Designing an antibody Fv against a Lactococcus plasmid stabilization protein

The target is a plasmid stabilization protein from Lactococcus, possibly one domain of it.

Target sequence: MRGTDLEYRIEYDPSVLDKISDIRDYISNVLLNPTTADKRVKNIFDDIEKIKYMPEGYPSADEKIGKRLSQKFDTRFTLIVSKKYMVFFFIDNQRIVVSHLLPTSTNYFDLFI

Starting antibody, heavy chain (H:) and light chain (L:), each numbered sequentially from its first residue: VH: QVQLVESGGGLVKPGGSLRLSCAASGFDIDLIDMTWIRQAPGQGLEWVSYISFQTGETYYADSVKGRFTISRDNAKNSLFLQMNSLRVEDTAVYYCARLGRLSSWGVWGQGTTVTVSS VL: DIQMTQSPSSLSASVGDRVTITCRASQSIRNYLNWYQQKPGKAPKLLIYATDDLESGVPSRFSGSGSGTDFTLTISSLQPEDFATYYCQQYVKFPSYTFGQGTRLEIK

Structure prediction before any mutation:
Amino acid sequence: MRGTDLEYRIEYDPSVLDKISDIRDYISNVLLNPTTADKRVKNIFDDIEKIKYMPEGYPSADEKIGKRLSQKFDTRFTLIVSKKYMVFFFIDNQRIVVSHLLPTSTNYFDLFI
Amino acid sequence: QVQLVESGGGLVKPGGSLRLSCAASGFDIDLIDMTWIRQAPGQGLEWVSYISFQTGETYYADSVKGRFTISRDNAKNSLFLQMNSLRVEDTAVYYCARLGRLSSWGVWGQGTTVTVSS
Amino acid sequence: DIQMTQSPSSLSASVGDRVTITCRASQSIRNYLNWYQQKPGKAPKLLIYATDDLESGVPSRFSGSGSGTDFTLTISSLQPEDFATYYCQQYVKFPSYTFGQGTRLEIK
């Protein structure tokens, strides 16, 4: 099957990396647990990396919500880190672009156009 | 405020060495890919080197491979370019930049000038 | 490496003119093209990413189009502050995201 011949590269929107930094800072500096902070960041990146295996098999966020997140790209989603976070991403050829990372309890409906 | 400030440029003779620094503020350098891009006098932009934040892998243009080394110090929130065996054609303004949306270079420093001359 | 060739190398235009700058890739880059503006003595500034998406704070008189190998940057009504050199950049072939040689825009 040709699916194993595809090489995907994950790219992060800077806002996602800023969010991950905020998560790390909160756990390390407010909750005073730098070891847990480092582990959380690692688990976030490890779970996102799994998207590479079958990125087109993930459900549509646009269909779930009934409206679009991006005018140009079809948005997909997954839950990561024991369902603590919602990740929105889109596929652009061989690129997987992670556009949002949000706590699962977030009211994200208003992000959609 | 997100900002990059380069330093360490100067006048150096061919065969010499320089170490450029790029101090980052307003974001964590350990969570984003970084690059060096240079511009020779009166010329266009040339990519020099790249470092991946996830893997630590480093990449170089053929013109500098084996002579230049990109690195970072996360405790100082800084990127570096060690330049050895310098040549006259390495004369340029050197910019650091961070990765932006869709593999663009969204934030640039103001540059530091390297002059390689006898 | 993918070669990026810009045309023209330089041009002069008047305030209010419509200006078009072109960029050609040596092979298909689909829509993986960015545009930068550089004013004398300053660092480059991102204008457009992904062929036609304007960066935040960029005036709407700037637009991009194209696909494959042929791309354009258009300034619909040239302003005095648009005097600059403009660069295209491909980002298909990691990590050597090569730039065009630049187009110098002079305002009469």
């Amino acid at each position: 099957m040709r699916g194993t011949d595809l090489e995907y590269r994950i790219e992060y929107d800077p806002s996602v990396l800023d969010k991950i930094s905020d998560i790390r800072d909160y756990i390390s500096n407010v909750l005073l647990n730098p070891t847990t902070a480092d582990k959380r960041v690692k688990n976030i990146f490890d779970d996102i990396e799994k998207i590479k295996y079958m990125p087109e098999g993930y459900p549509s966020a646009d269909e779930k919500i009934g409206k679009r997140l991006s005018q140009k790209f079809d948005t997909r989603f997954t839950l990561i880190v024991s369902k603590k976070y919602m990740v929105f991403f889109f596929i652009d050829n061989q690129r997987i672009v992670v556009s949002h990372l949000l706590p699962t309890s977030t009211n994200y409906f208003d992000l959609f156009i | 405020q997100v900002q990059l400030v380069e330093s360490g440029g100067g006048l150096v003779k061919p065969g010499g060495s320089l170490r450029l620094s790029c101090a980052a503020s307003g974001f964590d350098i350990d969570l984003i890919d970084m690059t060096w891009i240079r511009q020779a006098p009166g010329q266009g932009l040339e990519w020099v080197s790249y470092i991946s934040f996830q893997t630590g892998e480093t990449y170089y243009a053929d013109s500098v491979k084996g002579r230049f080394t990109i690195s970072r110090d996360n405790a100082k929130n800084s990127l570096f370019l060690q330049m050895n065996s310098l040549r006259v054609e390495d004369t340029a303004v050197y910019y650091c930049a961070r990765l932006g949306r869709l593999s663009s270079w969204g934030v640039w420093g103001q540059g530091t000038t390297v002059t390689v001359s006898s | 490496d993918i070669q990026m060739t810009q045309s023209p190398s330089s041009l002069s235009a008047s305030v209010g003119d419509r200006v078009t700058i072109t960029c050609r890739a040596s092979q298909s880059i689909r829509n993986y093209l960015n545009w930068y503006q550089q004013k004398p003595g300053k660092a480059p500034k991102l204008l457009i990413y992904a062929t036609d998406d304007l960066e935040s704070g960029v005036p709407s008189r700037f637009s991009g189009s194209g696909s494959g190998t042929d791309f354009t940057l258009t300034i619909s009504s040239l302003q005095p502050e648009d005097f600059a050199t403009y660069y295209c950049q491909q980002y298909v072939k990691f990590p050597s995201y090569t730039f065009g040689q630049g187009t110098r825009l002079e305002i009469k």

Every structure described here, and every statement that a design binds better, worse or the same, is a computed estimate and not a measurement.

The first design carried H:F53L + L:R30N, and it was predicted to bind more weakly than the parent, the starting antibody. H:Phe53, in CDR-H2, had packed against target Tyr12, Leu17 and Phe45. Leucine kept Leu17 and Phe45 but lost Tyr12. In CDR-L1, L:Arg30 had rested on target Asn93; the asparagine made no lasting contact, though neighbouring L:Tyr32 moved onto Asn93. A likely reason is that leucine, smaller and not aromatic, filled less of the pocket. The parent was unchanged.

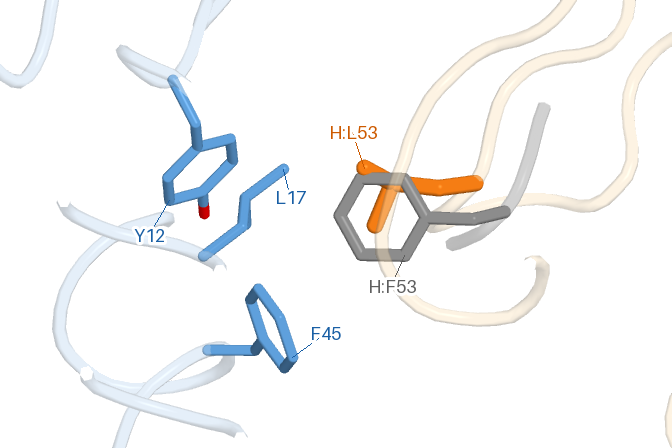
Close-up of H:F53L, with the old side chain in gray, the new one in orange, and target residues Tyr12, Leu17 and Phe45 in blue. Here and below, any dashes link polar atoms that lie close in one sampled model; some don't hold up in repeat predictions, and the text doesn't count them.

Next came H:Q54A + L:Y91E, from the same parent. This design too was predicted to bind more weakly. H:Gln54, in CDR-H2, had only grazed target Tyr12, Phe45 and Glu49, and alanine was too short to keep even that. L:Tyr91, in CDR-L3, had packed on target Arg95, and the glutamate replaced that packing with a salt bridge to the same arginine. The new charge pair evidently did not make up for what was lost, perhaps because the aromatic surface mattered more there. The starting antibody remained the parent.

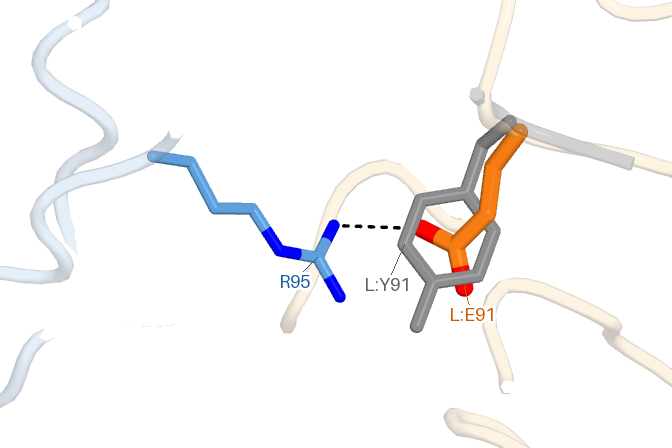
Close-up of L:Y91E beside target Arg95.

The mutations H:D30G + H:S103P were then tried together, and the result was predicted to bind much more weakly than the parent. H:Asp30, in CDR-H1, had formed a salt bridge with target Arg24, which glycine, having no side chain, cannot do. H:Ser103, in CDR-H3, had hydrogen-bonded to target Glu11 through its backbone and to Glu11 and Arg95 through its side chain. Proline lacks both the hydroxyl and the backbone N-H, so a loss of hydrogen bonding is a reasonable inference. The model could not place this design reliably, so its actual contacts are unknown. It was not kept.

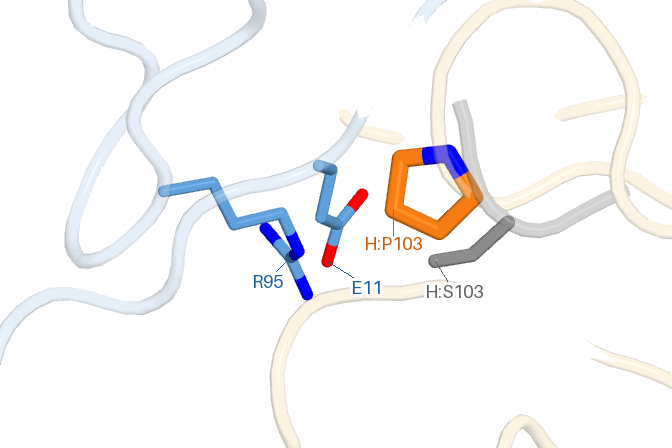
Close-up of H:S103P with target residues Glu11 and Arg95.

With H:I32L + L:F94I, the design was predicted to bind much more weakly than the parent. Both new residues touched what the old ones had touched: H:Leu32, in CDR-H1, still packed on target Leu17, and L:Ile94, in CDR-L3, still packed on target Arg9. The visible losses lay elsewhere. H:Phe53 came away from target Tyr12, and L:Tyr32 gave up its packing on target Asp92 and its hydrogen bond to that residue's backbone. Small changes in shape may have shifted the whole fit, but the contacts do not say which mutation was responsible. The parent stayed as it was.

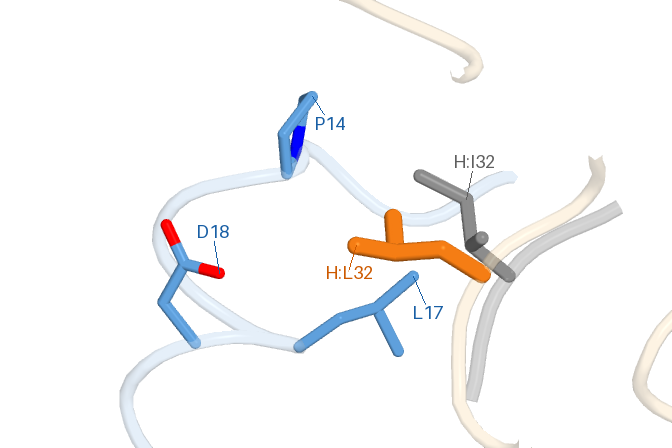
Close-up of H:I32L with target residues Pro14, Leu17 and Asp18.

Position 32 was changed again in H:I32W + H:L99Q. This design was predicted to bind more tightly than the parent. Where H:Ile32 had packed on target Leu17 alone, H:Trp32 spread over Pro14, Leu17 and Asp18. H:Leu99, in CDR-H3, had brushed Pro14; H:Gln99 brushed Tyr12 and Leu17 instead. H:Gln54 gained a hydrogen bond to target Glu49, while H:Asp28 lost one to Ser21 and L:Tyr32 lost one to the backbone of Asp92. The larger aromatic surface of tryptophan probably helped, although glutamine's share cannot be separated. Both mutations were carried forward in a new parent.

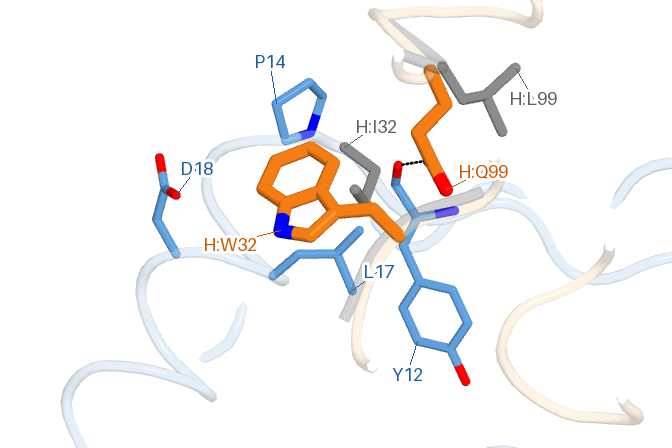
Close-up of H:I32W and H:L99Q with target residues Tyr12, Pro14, Leu17 and Asp18.

On that parent, H:L31H + L:D52Q was predicted to bind much more weakly. H:Leu31, in CDR-H1, had packed among target Ile20, Ser21, Arg24 and Phe45. L:Asp52, in CDR-L2, had held target Lys72 in a salt bridge. The position of the new design on the target was uncertain, so no replacement contacts can be described. What can be inferred is that neutral glutamine could not restore the salt bridge, and that polar histidine suited a partly greasy site less well than leucine. The parent was retained.

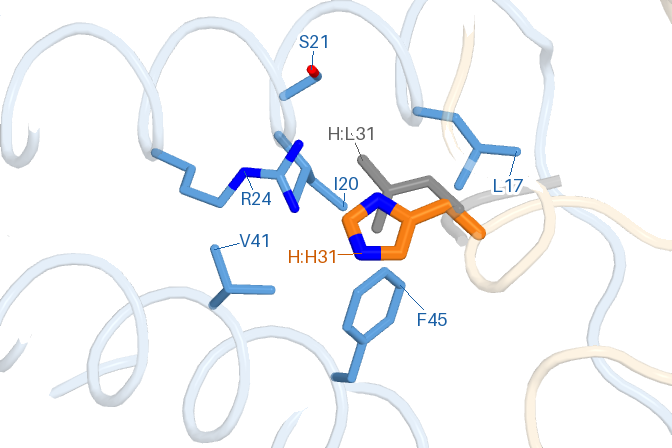
Close-up of H:L31H with target residues Leu17, Ile20, Ser21, Arg24, Val41 and Phe45.

The pair H:D30T + L:F94R was also predicted to bind much more weakly than the parent. H:Asp30 had paired with target Arg24, and threonine carries no charge to do so. L:Phe94 had packed on target Arg9, where an arginine would set one positive charge near another. Either effect could be behind the drop, but the modelled pose was too unsure to show what the new side chains did. Neither mutation was kept.

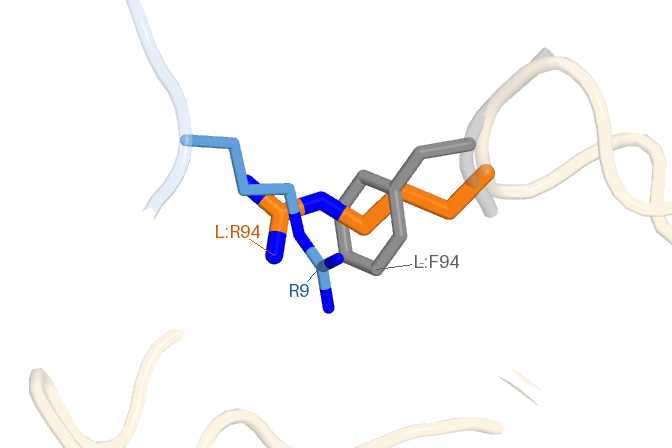
Close-up of L:F94R laid onto the earlier design's pose, with target Arg9.

Then came H:R101K + L:F94Y, predicted to bind more tightly than the parent. At the mutated positions the contacts were the same in kind: H:Lys101, in CDR-H3, kept the salt bridge to target Asp13 and the packing on Pro14, and L:Tyr94 still packed on Arg9. Elsewhere, H:Asp28 regained its hydrogen bond to target Ser21, and the side chain of L:Tyr32 regained its bond to the backbone of Asp92. Both mutations conserved the character of the residue they replaced, positive in one case and aromatic in the other. The contacts do not reveal which one helped. Both passed into the new parent.

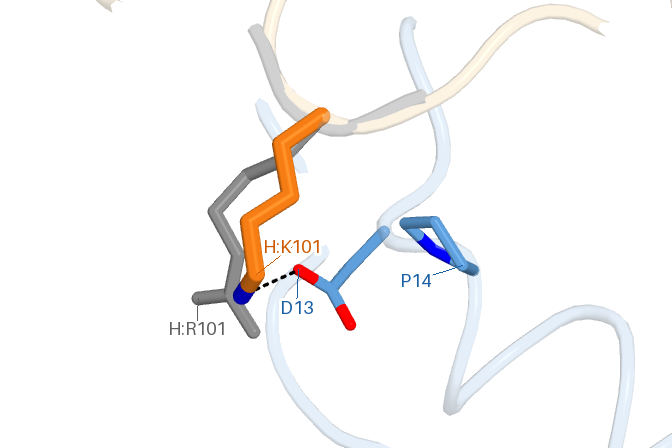
Close-up of H:R101K with target residues Asp13 and Pro14.

The design with H:D28P + L:V92A was predicted to bind about as well as the parent. H:Asp28, in CDR-H1, had bonded to target Ser21 and paired with Arg24, but it also sat close to Asp25, a like charge. Proline gave up all of this and simply packed on Ser21. L:Val92, in CDR-L3, had hardly met target Arg95, and alanine did not meet it at all, while L:Tyr97 gained a hydrogen bond to Arg9. Losing an attraction and a repulsion together may explain the even result. The parent was not replaced.

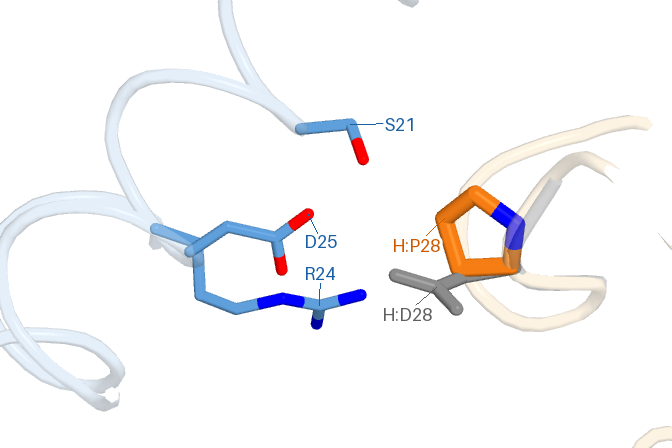
Close-up of H:D28P with target residues Ser21, Arg24 and Asp25.

With H:W32V + L:Y32H, predicted binding was weaker than the parent's. H:Val32 only skimmed target Leu17, where tryptophan had covered Pro14, Leu17 and Asp18. L:His32 kept a hydrogen bond to Asp92 and packed on it, but lost tyrosine's contacts with Asn93, Arg95 and the backbone of Asp92. H:Ser103 did gain a backbone hydrogen bond to Glu11. The smaller side chains probably left too little contact on both chains. The parent carried on unaltered.

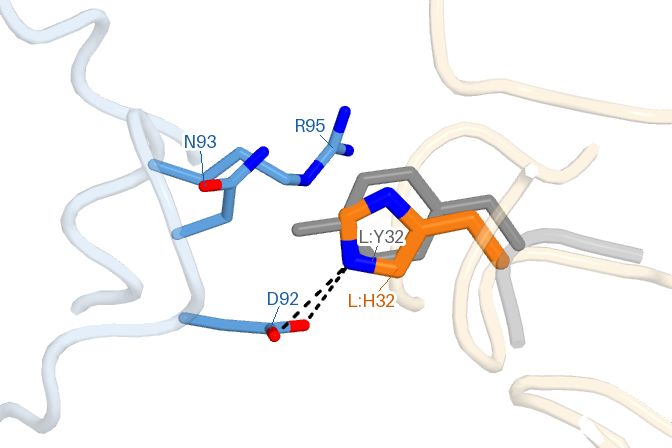
Close-up of L:Y32H with target residues Asp92, Asn93 and Arg95.

H:D30E + H:W32Y likewise gave a design predicted to bind more weakly than the parent. H:Glu30 preserved the salt bridge to target Arg24. H:Tyr32 still packed on Pro14 and Leu17 and added hydrogen bonds to Asp18, through both its side chain and its backbone. Yet H:Leu31 lost its packing on Arg24, and H:Lys101 its packing on Pro14. New hydrogen bonds did not offset these changes, and the contacts do not settle which mutation caused them. The parent held.

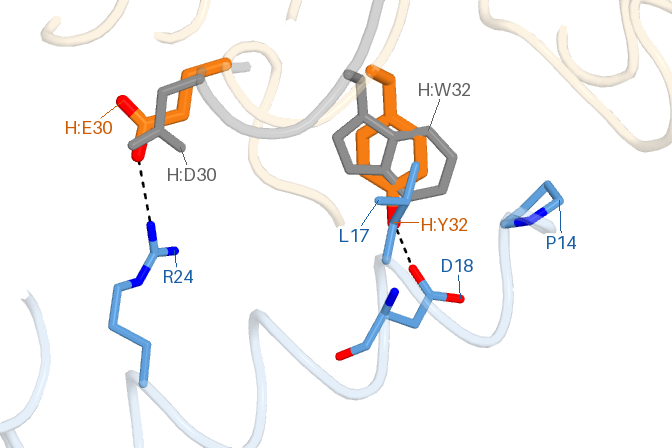
Close-up of H:W32Y and H:D30E with target residues Pro14, Leu17, Asp18 and Arg24.

Three mutations followed, H:D28Y + H:L102M + L:S96R, and the design was predicted to bind more tightly than the parent. H:Tyr28 exchanged aspartate's links to Ser21 and Arg24 for a hydrogen bond to target Asp25 and packing against it. H:Met102, in CDR-H3, packed on Phe90 as well as Val97 and added a backbone hydrogen bond to Glu11. L:Arg96, like the serine before it, made no steady contact. H:Ser103 gained a backbone bond to Glu11, and L:Tyr97 a bond to Arg9. Tyrosine plausibly helped by turning a like-charge clash with Asp25 into a hydrogen bond, but the three were not tested apart. All three joined the parent.

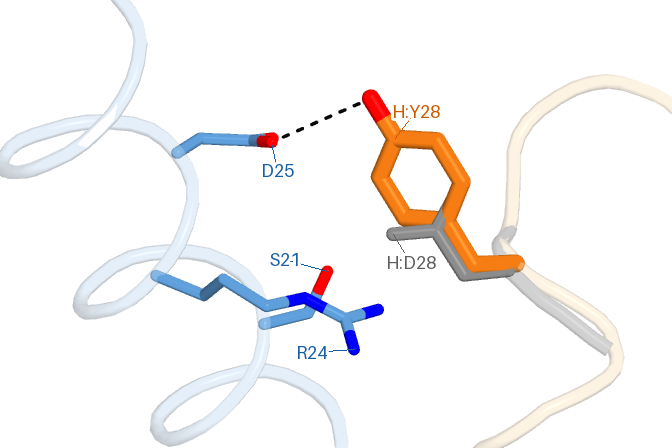
Close-up of H:D28Y with target residues Ser21, Arg24 and Asp25.

H:L31F + H:G100S was predicted to bind much more weakly than the parent. H:Phe31 actually touched more of the target, adding Ile20 and Val41 to Ser21, Arg24 and Phe45. H:Ser100, in CDR-H3, grazed Pro14 just as glycine had. Nearby, H:Gln99 lost its side-chain hydrogen bond to the backbone of Tyr12, and H:Met102 swapped Val97 for Phe73. The bulkier residues may have disturbed the CDR-H3 fit, though the contacts do not account for so large a drop. The parent was kept.

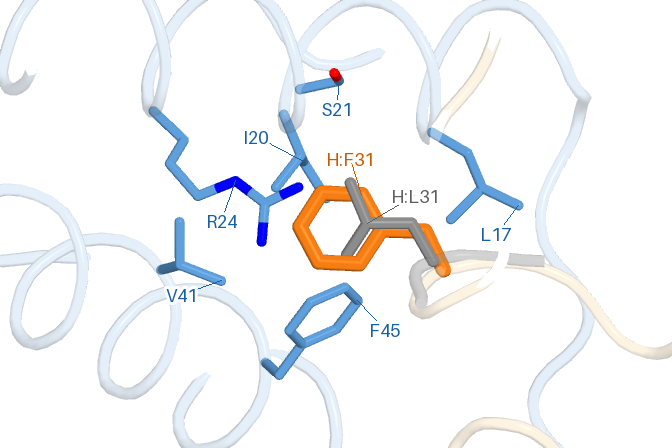
Close-up of H:L31F with target residues Leu17, Ile20, Ser21, Arg24, Val41 and Phe45.

Both mutations in H:M102E + L:Y94D introduced a negative charge, and the design was predicted to bind much more weakly than the parent. H:Met102 had packed on target Phe90 and Val97, and L:Tyr94 on Arg9. Glutamate is a poor match for that hydrophobic pair and would lie near target Glu11, a like charge. Aspartate could in principle attract Arg9, but it lacks the aromatic ring. No dependable pose emerged to test these ideas, and the parent did not change.

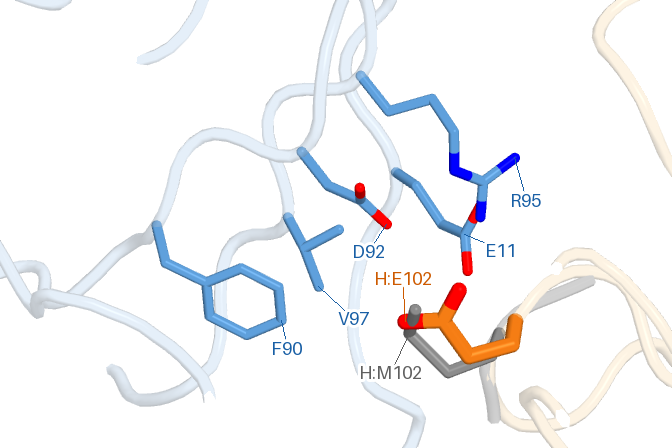
Close-up of H:M102E laid onto the earlier design's pose, with target residues Glu11, Phe90, Asp92, Arg95 and Val97.

Three positions went back to their original residues in H:Y28D + H:W32I + H:Q99L, and the design was predicted to bind much more weakly than the parent. H:Asp28 recovered its contacts with Ser21 and Arg24, along with the like charge near Asp25. H:Ile32 reached only Leu17, and H:Leu99 merely grazed Pro14 in place of glutamine's hydrogen bond to the backbone of Tyr12. H:Lys101 also left Pro14, and H:Met102 lost Val97 and its backbone bond to Glu11. The smaller surface at position 32 is one probable cause among several. The parent survived.

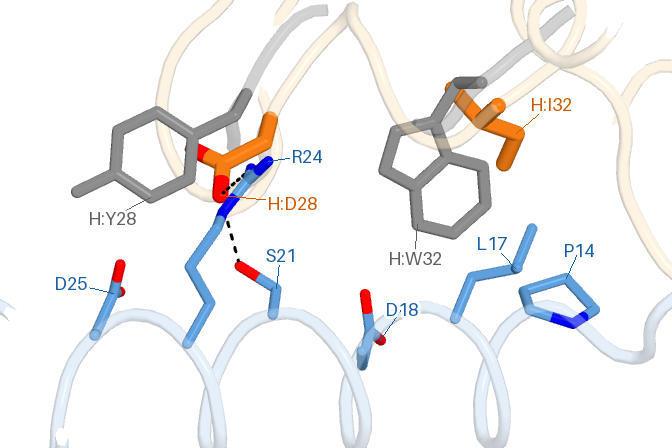
Close-up of H:Y28D and H:W32I with target residues Pro14, Leu17, Asp18, Ser21, Arg24 and Asp25.

The combination H:F53N + H:S103G + L:D53N was predicted to bind more weakly than the parent. H:Asn53 just touched Phe45, having lost Tyr12 and Leu17. H:Gly103 lay near Glu11 and Arg95 without the hydrogen bonds serine had made. L:Asn53, in CDR-L2, no longer held Lys72. The backbone bonds of H:Met102 to Glu11 and of L:Ala50 to Lys72 also disappeared. Each replacement removed something useful, whether aromatic surface, a hydroxyl or a charge, so the blame is probably shared. The parent was left as it was.

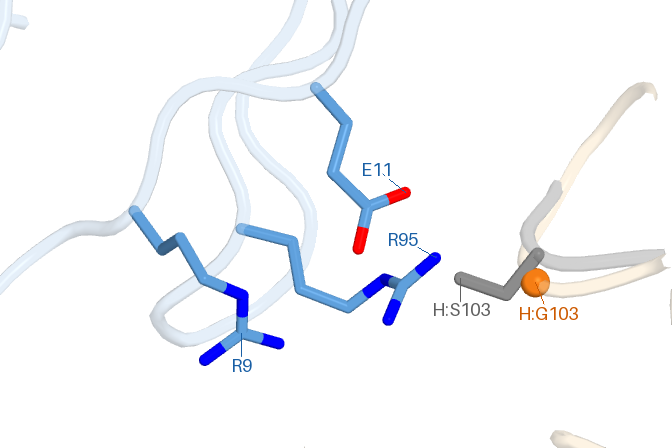
Close-up of H:S103G with target residues Arg9, Glu11 and Arg95.

Last came H:Q99V + L:A50W + L:Y94D, predicted to bind much more weakly than the parent. The side chain of H:Gln99 had bonded to the backbone of target Tyr12, which valine cannot do. L:Ala50, in CDR-L2, had made a backbone hydrogen bond to Lys72, and the far bulkier tryptophan may have crowded that spot. L:Asp94 again gave up the aromatic ring over Arg9. The model offered no trustworthy view of the new interface, so these remain inferences, and the parent stood.

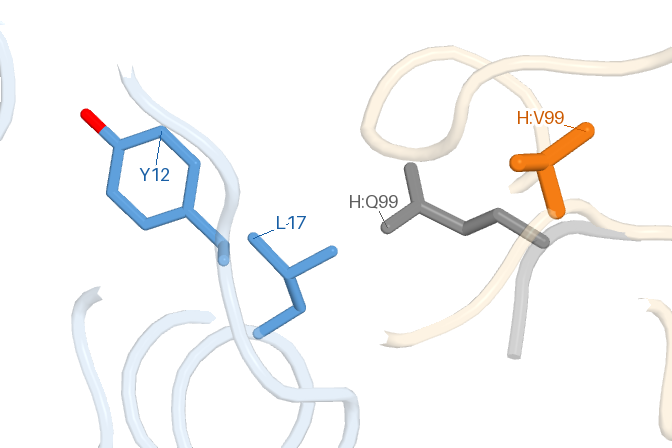
Close-up of H:Q99V laid onto the earlier design's pose, with target residues Tyr12 and Leu17.

The best design overall was therefore the parent of these last designs, carrying H:D28Y + H:I32W + H:L99Q + H:R101K + H:L102M together with L:F94Y + L:S96R. It was predicted to bind much more tightly than the starting antibody.

Final design: VH: QVQLVESGGGLVKPGGSLRLSCAASGFYIDLWDMTWIRQAPGQGLEWVSYISFQTGETYYADSVKGRFTISRDNAKNSLFLQMNSLRVEDTAVYYCARQGKMSSWGVWGQGTTVTVSS VL: DIQMTQSPSSLSASVGDRVTITCRASQSIRNYLNWYQQKPGKAPKLLIYATDDLESGVPSRFSGSGSGTDFTLTISSLQPEDFATYYCQQYVKYPRYTFGQGTRLEIK

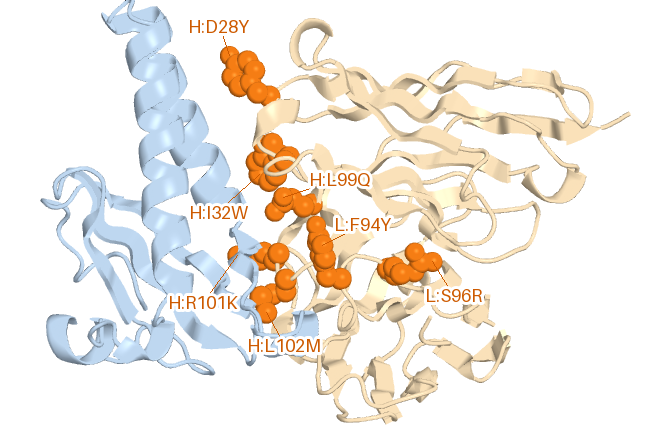
The whole final complex, with the target in pale blue, the binder in pale orange, and the side chains that differ from the start shown as orange spheres.

What does this target want from a binder? The predictions favor a broad aromatic at H:32, over target Pro14, Leu17 and Asp18. Tryptophan was in the best designs, and isoleucine, leucine, valine and tyrosine all appeared in weaker ones, though always alongside other mutations. They also favor phenylalanine at H:53, leucine at H:31, and a hydrophobic residue such as methionine at H:102, facing Phe90 and Val97. Charges should be matched: acids at H:30 for Arg24 and at L:52 and L:53 for Lys72, and a base at H:101 for Asp13. At H:28, tyrosine looks preferable to aspartate beside Asp25. Serine at H:103 and glutamine at H:99 supply hydrogen bonds worth keeping. On the light chain, tyrosine suits positions 32, 91 and 94, close to Asp92, Arg95 and Arg9.

The predictions advise against a negative charge at H:102, proline or glycine at H:103, and non-aromatic residues at L:94. They also show that adding contacts is not enough, since H:Phe31 and H:Tyr32 both gained some in designs predicted to be weaker. Because mutations were always tested in groups, each of these preferences is a well-founded starting guess, best checked one residue at a time.